# A minibinder against a helical site on Vibrio phosphoenolpyruvate protein kinase

A helical surface rich in valine and isoleucine, interspersed with polar and charged groups, poses a double problem: a partner must fit its nonpolar contours while compensating any polar group it takes out of water. Phosphoenolpyruvate protein kinase from Vibrio presented such a site to a 93-residue minibinder. All structures and binding outcomes described here were computed rather than measured.

Target sequence: MPTSELKSTSRKTTLSDFISTAKTPSILKRSIKVAAIVGTVLMMINHGDALFAGQVESERVLKILLTYMVPFCVSTQASVSATLAMRKSA

Starting binder: EEQEEEEQLERRNAIRRFLAVLRPFQEKLERRRRRRRRRPRPTPEDAADDAEAATMVATFEAVARRLLSGDVSPPSVVAAAEALEAGIAFFDA

Co-folded model of the target and the binder:
């Protein structure tokens, strides 16, 4: 029985594979580690002056949160892409 | 004028400190990557480790370029160097 519908399912499965791989505890731990290190360095560069002056409003808290979220997402994407590329060759 | 010169010296010293911490860390990550490449059967964990290292190296290279542009105040450069030192200790733990 041909499974020609797998082409559309494969695309959704590929996205689903990406998301489920991103939830892998080892990838999450790596991304948290990268975000903590990179985010803290970037926070000091981008917001250090305001922090030293005690200017910590809710808007700045959001900007700082984004400073951590970006490297988290970048690290997660890189880790998942590399992992899936390895499994594809299997 | 003298105050401005002192501030520029402080910035340059802080950037030197940042790079002095960063370069050994980059070399460590490269050595780990070379050891993983010698494995006959690489694993998905090896691929994720390599991606983690590459992401950190690329991101910190961009940070170094930002610091060299001169747009960052000396206290913030010092804080960034201290954050990097602490982060490396956390990474190794």
């Amino acid at each position: 029985m041909p499974t020609s519908e797998l082409k559309s399912t494969s695309r959704k499965t590929t996205l689903s594979d990406f998301i489920s791989t991103a939830k892998t505890p080892s990838i999450l731990k790596r991304s948290i580690k990268v975000a903590a290190i990179v985010g803290t360095v970037l926070m000091m560069i981008n917001h250090g002056d305001a922090l030293f002056a005690g200017q910590v409003e809710s808007e700045r808290v959001l900007k700082i949160l984004l400073t951590y979220m970006v490297p988290f997402c970048v690290s997660t994407q890189a880790s998942v892409s590399a992992t899936l590329a390895m499994r594809k060759s299997a | 004028e003298e105050q401005e010169e002192e501030e520029q010296l402080e910035r340059r010293n802080a950037i030197r400190r940042f790079l002095a911490v960063l370069r050994p860390f980059q070399e460590k990550l490269e050595r780990r990557r070379r050891r993983r490449r010698r494995r006959p059967r690489p694993t998905p964990e090896d691929a994720a480790d390599d991606a983690e290292a590459a992401t950190m190296v690329a991101t910190f290279e961009a940070v170094a370029r930002r610091l060299l542009s001169g747009d960052v105040s000396p206290p913030s450069v010092v804080a960034a160097a201290e954050a990097l030192e602490a982060g490396i200790a956390f990474f190794d733990a």

Each mutant was made from the template, meaning the best binder design up to that point.

1. Taken on its own, lysine in place of Leu67 appeared to disfavor predicted binding. In binder helix 2, the leucine had rested against target Ile45. Lysine kept that contact and added a hydrogen bond to target Asn46, which perhaps did not repay the cost of placing a charge beside a nonpolar patch.

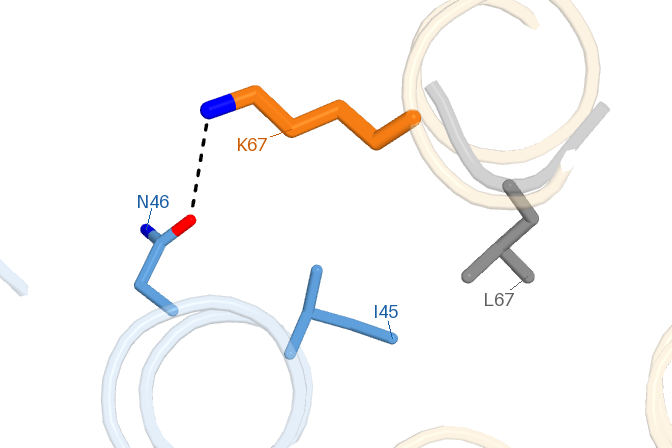
Lysine in place of Leu67 near target Ile45 and Asn46, with the old side chain gray, the new one orange and target residues blue. These views use one predicted model apiece and draw its polar contacts as dashes; some don't hold up in repeat predictions, and the text doesn't count them.

2. Asparagine in place of Glu52, with valine in place of Thr55, gave a predicted gain and became the template. In helix 2, Asn52 stayed against target Arg30 and Val34 and formed hydrogen bonds to target Ser75 and Ser79, while position 55 shifted from target Ser75 to Val74. Elsewhere, binder Phe25 and Leu84 reached target Ile37. Pairing an amide with hydroxyls and valine with valine made chemical sense, but neither change was tested alone.

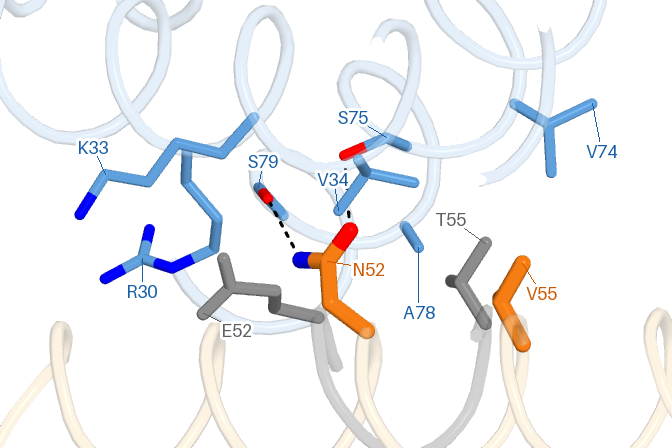
Asparagine in place of Glu52 and valine in place of Thr55, near target Arg30, Val34, Val74, Ser75 and Ser79.

3. Versus the template, a mutant with arginine in place of Ser76 and isoleucine in place of Phe90 was predicted to bind about equally well. In helix 3, arginine exchanged serine's hydrogen bonds to target Asp49 for a salt bridge and bonded to the backbone of target Ile45 and Asn46. Isoleucine lost the ring's contacts with target Lys33 and Ala36. The effects may have cancelled, and neither change was kept.

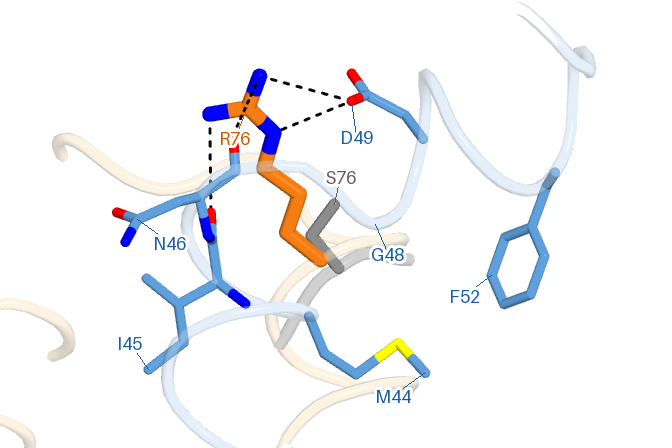
Arginine in place of Ser76, near target Ile45, Asn46 and Asp49.

4. With methionine in place of Thr59, the modelled complex was about as tight as the template's. Threonine, in helix 2, had only grazed target Val38, whereas methionine lay against target Val38, Pro71 and Val74. Binder Asn52, however, lost packing against target Val34 and Ser75, possibly offsetting the longer reach. The template stood.

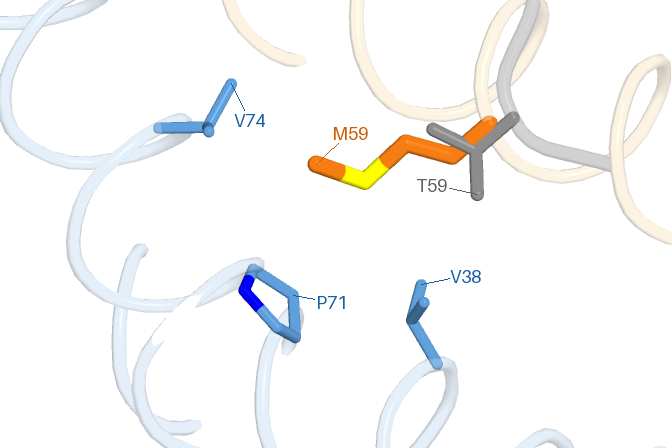
Methionine in place of Thr59, near target Val38, Pro71 and Val74.

5. By itself, glutamine in place of binder Asp49 appeared neutral for predicted binding. This helix 2 position gave up its salt bridge to target Arg30 but still touched that residue, suggesting that the charge pair contributed little net stability. Aspartate was retained.

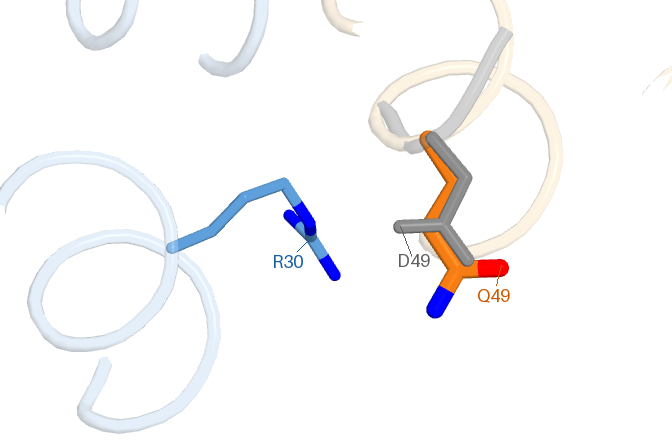
Glutamine in place of binder Asp49, beside target Arg30.

6. For asparagine in place of Ser76, the computed verdict was a gain. Serine had hydrogen-bonded to the side chain and backbone of target Asp49. Asparagine bonded to the backbones of target Ile45 and Asp49 and nestled against both residues and Gly48. This closer fit to the main chain probably outweighed the loss of binder Ser73's hydrogen bond to target Asp49. The mutant became the template.

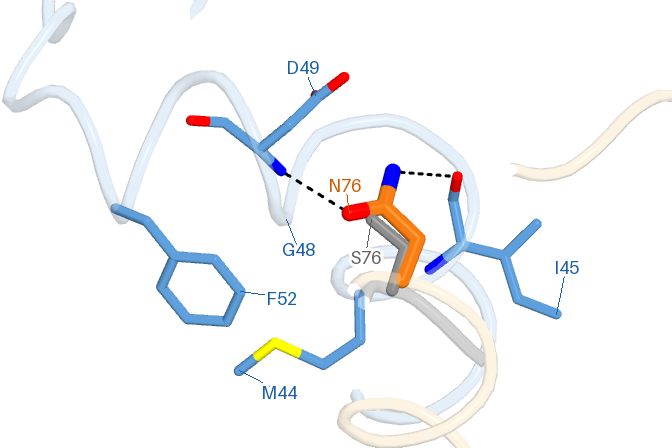
Asparagine in place of Ser76, near target Ile45, Gly48 and Asp49.

7. Compared with the template, the binder with glutamine in place of Phe91 was predicted to bind worse. Near the end of helix 3, glutamine preserved the backbone hydrogen bond to target Lys33 but packed against target Ile37 instead of that lysine. Binder Phe25 and Leu84 both lost hold of Ile37, so the ring may have helped organize the surrounding nonpolar cluster.

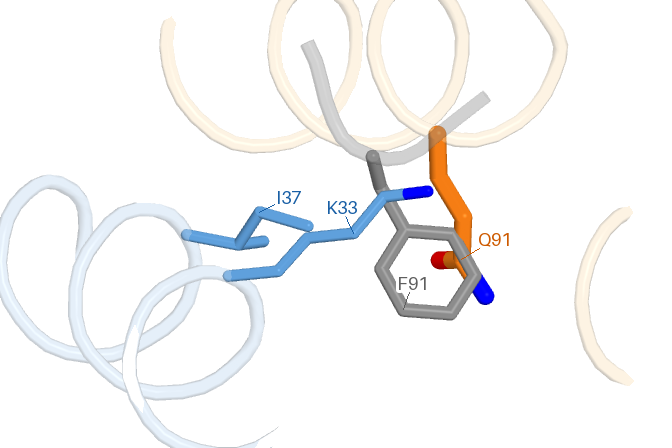
Glutamine in place of Phe91, near target Lys33 and Ile37.

8. The modelled complex bearing isoleucine in place of Leu84 was likely looser than the template's. From helix 3, leucine had spanned target Ile37 and Val41; its isomer merely brushed Val41. Binder Phe18 and Phe25 also lost their contacts with this pair. Branching nearer the backbone apparently spoiled the fit despite similar hydrophobicity.

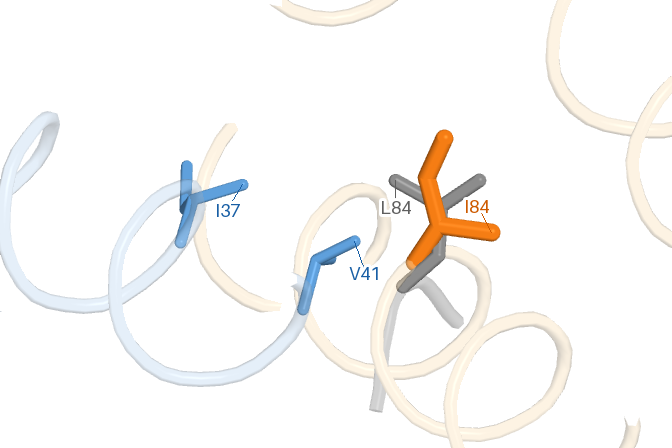
Isoleucine in place of Leu84, near target Ile37 and Val41.

9. Taken together, valine in place of Thr59 and leucine in place of Ile88 appeared to disfavor predicted binding. Valine scarcely reached target Val38, which threonine contacted in this template, and position 88 in helix 3 lost its marginal touch on target Ile37. Binder Phe25 and Leu84 also parted from Ile37. Either change could have been responsible.

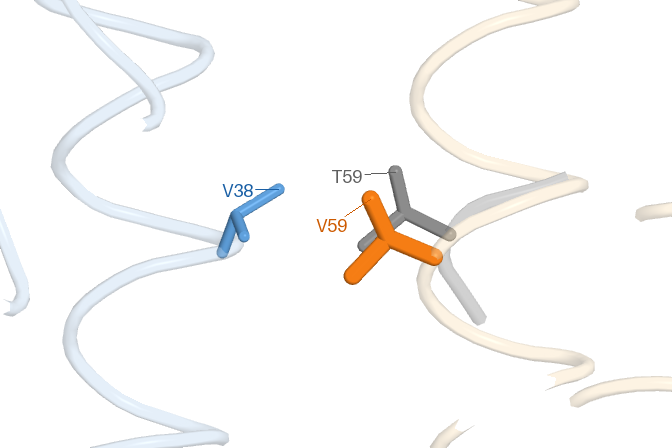
Valine in place of Thr59, beside target Val38.

10. Leucine in place of Phe18, with valine in place of Glu45, produced a large predicted loss. Phe18 had reached from helix 1 to target Val41, and Glu45 in helix 2 had skimmed target Arg30; neither replacement held a steady contact. Binder Phe25 lost target Ile37, and binder Phe60 lost both Ile37 and Val41, suggesting a wider disruption of aromatic packing.

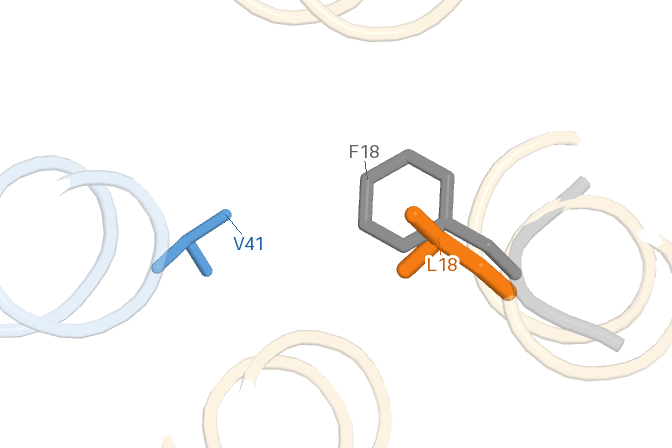
Leucine in place of Phe18, with target Val41.

11. Relative to the template, leucine in place of Phe90 and valine in place of Phe91 were predicted to weaken binding. Between them, the rings had covered target Lys33 and Ala36. Leu90 made no lasting contact, while Val91 only grazed target Lys33 and Ile37 and lacked the backbone hydrogen bond. The smaller side chains probably covered the lysine's hydrocarbon stem less well.

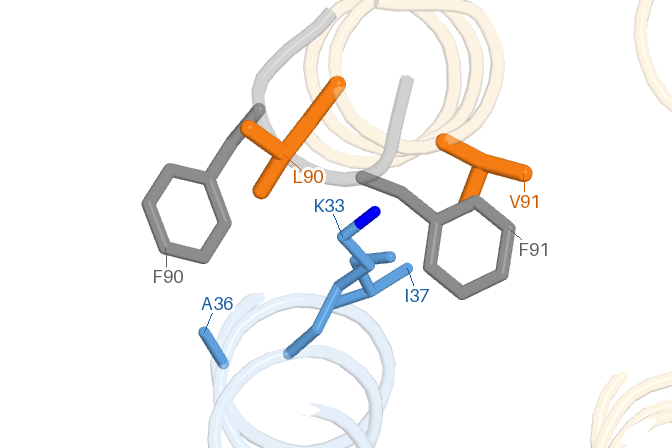
Leucine in place of Phe90 and valine in place of Phe91, near target Lys33, Ala36 and Ile37.

12. With glutamate in place of Pro44 and valine in place of Ala48, the modelled complex was likely tighter than the template's. Early in helix 2, glutamate kept proline's contacts with target Thr83 and Met86 and added a salt bridge to target Arg87. Valine retained alanine's contact with target Ser79 and extended to target Ile27 and Arg30. Charge pairing, fuller packing or both may have helped, and both changes entered the template.

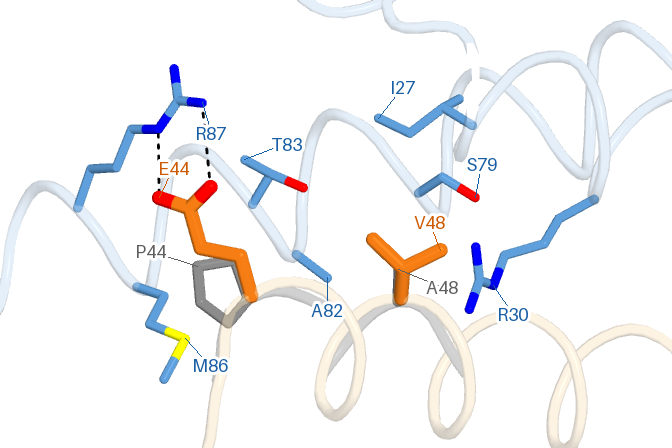
Glutamate in place of Pro44 and valine in place of Ala48, near target Ile27, Arg30, Ser79, Thr83, Met86 and Arg87.

13. In combination, tyrosine in place of Phe18 and histidine in place of Asn76 appeared to disfavor predicted binding strongly. Histidine preserved the backbone hydrogen bonds and added one to the side chain of target Asp49, but no longer packed against target Ile45. Tyrosine lost target Val41, perhaps because its hydroxyl suited nonpolar surroundings poorly. Their separate shares of the loss remained unknown.

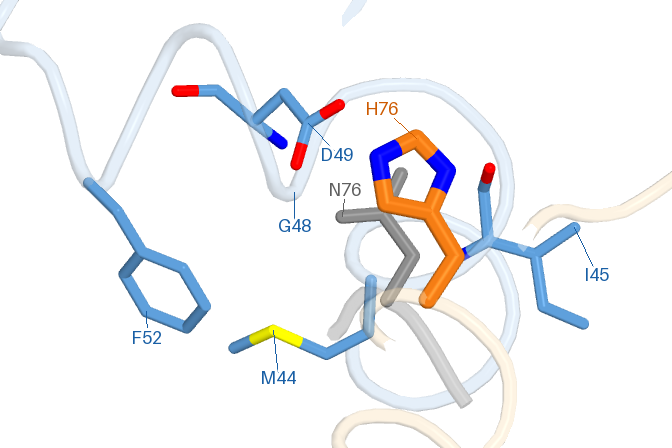
Histidine in place of Asn76, near target Ile45, Gly48 and Asp49.

14. For serine in place of Val48 with tyrosine in place of Asn76, the computed verdict was a large loss. Serine hydrogen-bonded to target Ser79 but surrendered valine's reach to target Ile27 and Arg30. Tyrosine lay against target Gly48, Asp49 and Phe52 without asparagine's bonds to the backbone. The new contacts seemed poor substitutes for the old.

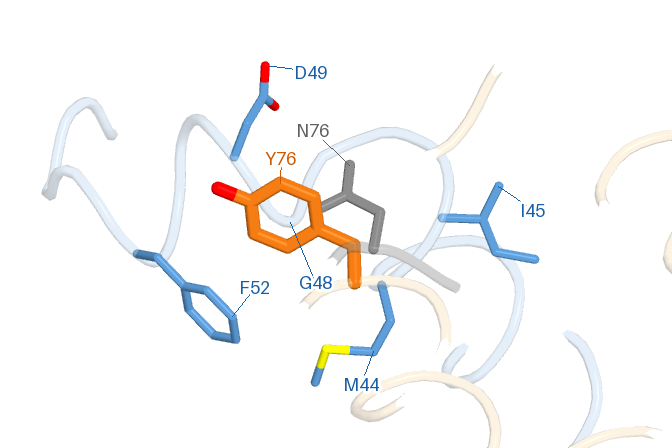
Tyrosine in place of Asn76, near target Gly48, Asp49 and Phe52.

15. Versus the template, the mutant with alanine in place of Pro74 was predicted to bind about as well. Neither residue, at the start of binder helix 3, made a persistent target contact, which plausibly explained the indifference. Proline stayed.

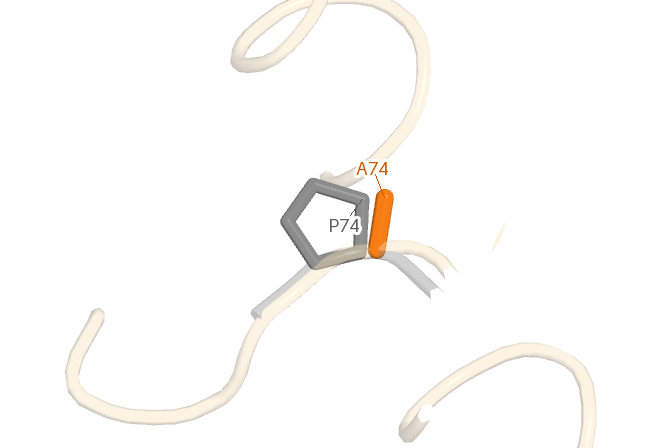
Alanine in place of Pro74, with no target residue close enough to be drawn.

16. The modelled complex bearing valine in place of Ala83 was likely looser than the template's. This helix 3 position met target Thr40 and Val41 both before and after, so its own contacts did not explain the result. The added bulk may have shifted the helices, since binder Phe25 lost target Ile37 and binder Thr59 lost target Val38, although other contacts formed.

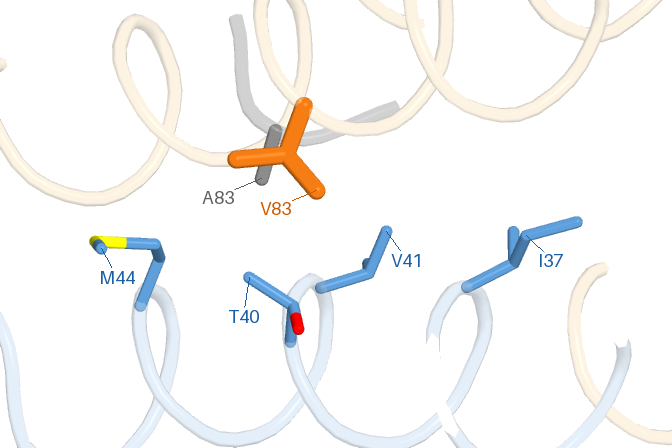
Valine in place of Ala83, near target Ile37, Thr40, Val41 and Met44.

17. Taken on its own, leucine in place of Phe18 appeared to disfavor predicted binding. Contact with target Val41 again vanished, and binder Phe25 and Phe60 withdrew from target Ile37. A new salt bridge between binder Glu45 and target Arg30 did not compensate. This implicated the missing ring in mutant 10, although that larger loss involved a second change and an earlier template.

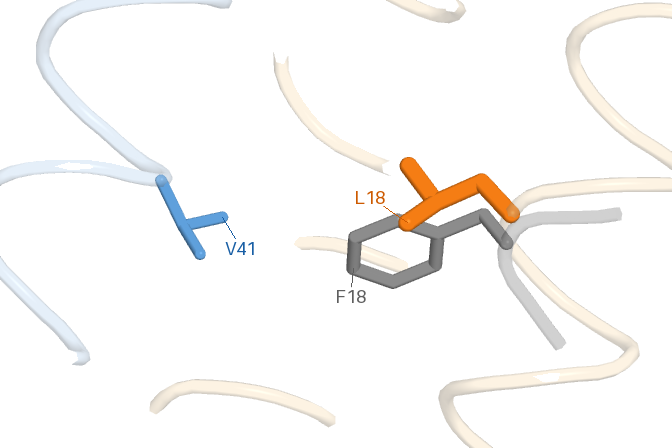
Leucine in place of Phe18, with target Val41.

The best design was mutant 12, predicted to bind far better than the starting binder. It carried Glu44, Val48, Asn52, Val55 and Asn76.

Final binder: EEQEEEEQLERRNAIRRFLAVLRPFQEKLERRRRRRRRRPRPTEEDAVDDANAAVMVATFEAVARRLLSGDVSPPNVVAAAEALEAGIAFFDA

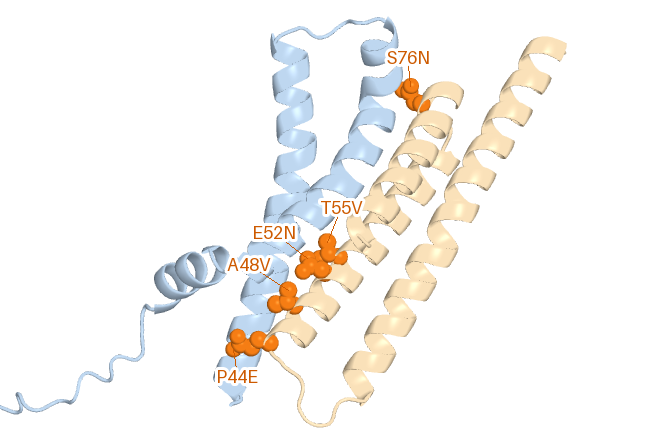
The final complex, with the target pale blue, the binder pale orange and side chains that differ from the start as orange spheres.

The predictions favored a closely fitted nonpolar center, with binder Phe18, Phe25, Phe60 and Leu84 over target Ile37 and Val41, and a small alanine at binder position 83. Loss of the contact between binder Phe25 and target Ile37 accompanied most setbacks, though it was never isolated as a cause. Beyond the center, they favored binder Leu67 against target Ile45 and aromatic rings against target Lys33, most clearly binder Phe91.

Toward the edges, they favored short amides: binder Asn76 against the target backbone at Ile45 and Asp49, and binder Asn52 at target Ser75 and Ser79. Support for Asn52 came only jointly with binder Val55, just as support for binder Glu44, facing target Arg87, came jointly with binder Val48. The changes to avoid, on these predictions, were replacing the binder's rings at 18 or 91, branching near the backbone at 83 or 84, and placing lysine at 67. Rings at binder position 76 were also suspect, though tested only alongside other changes.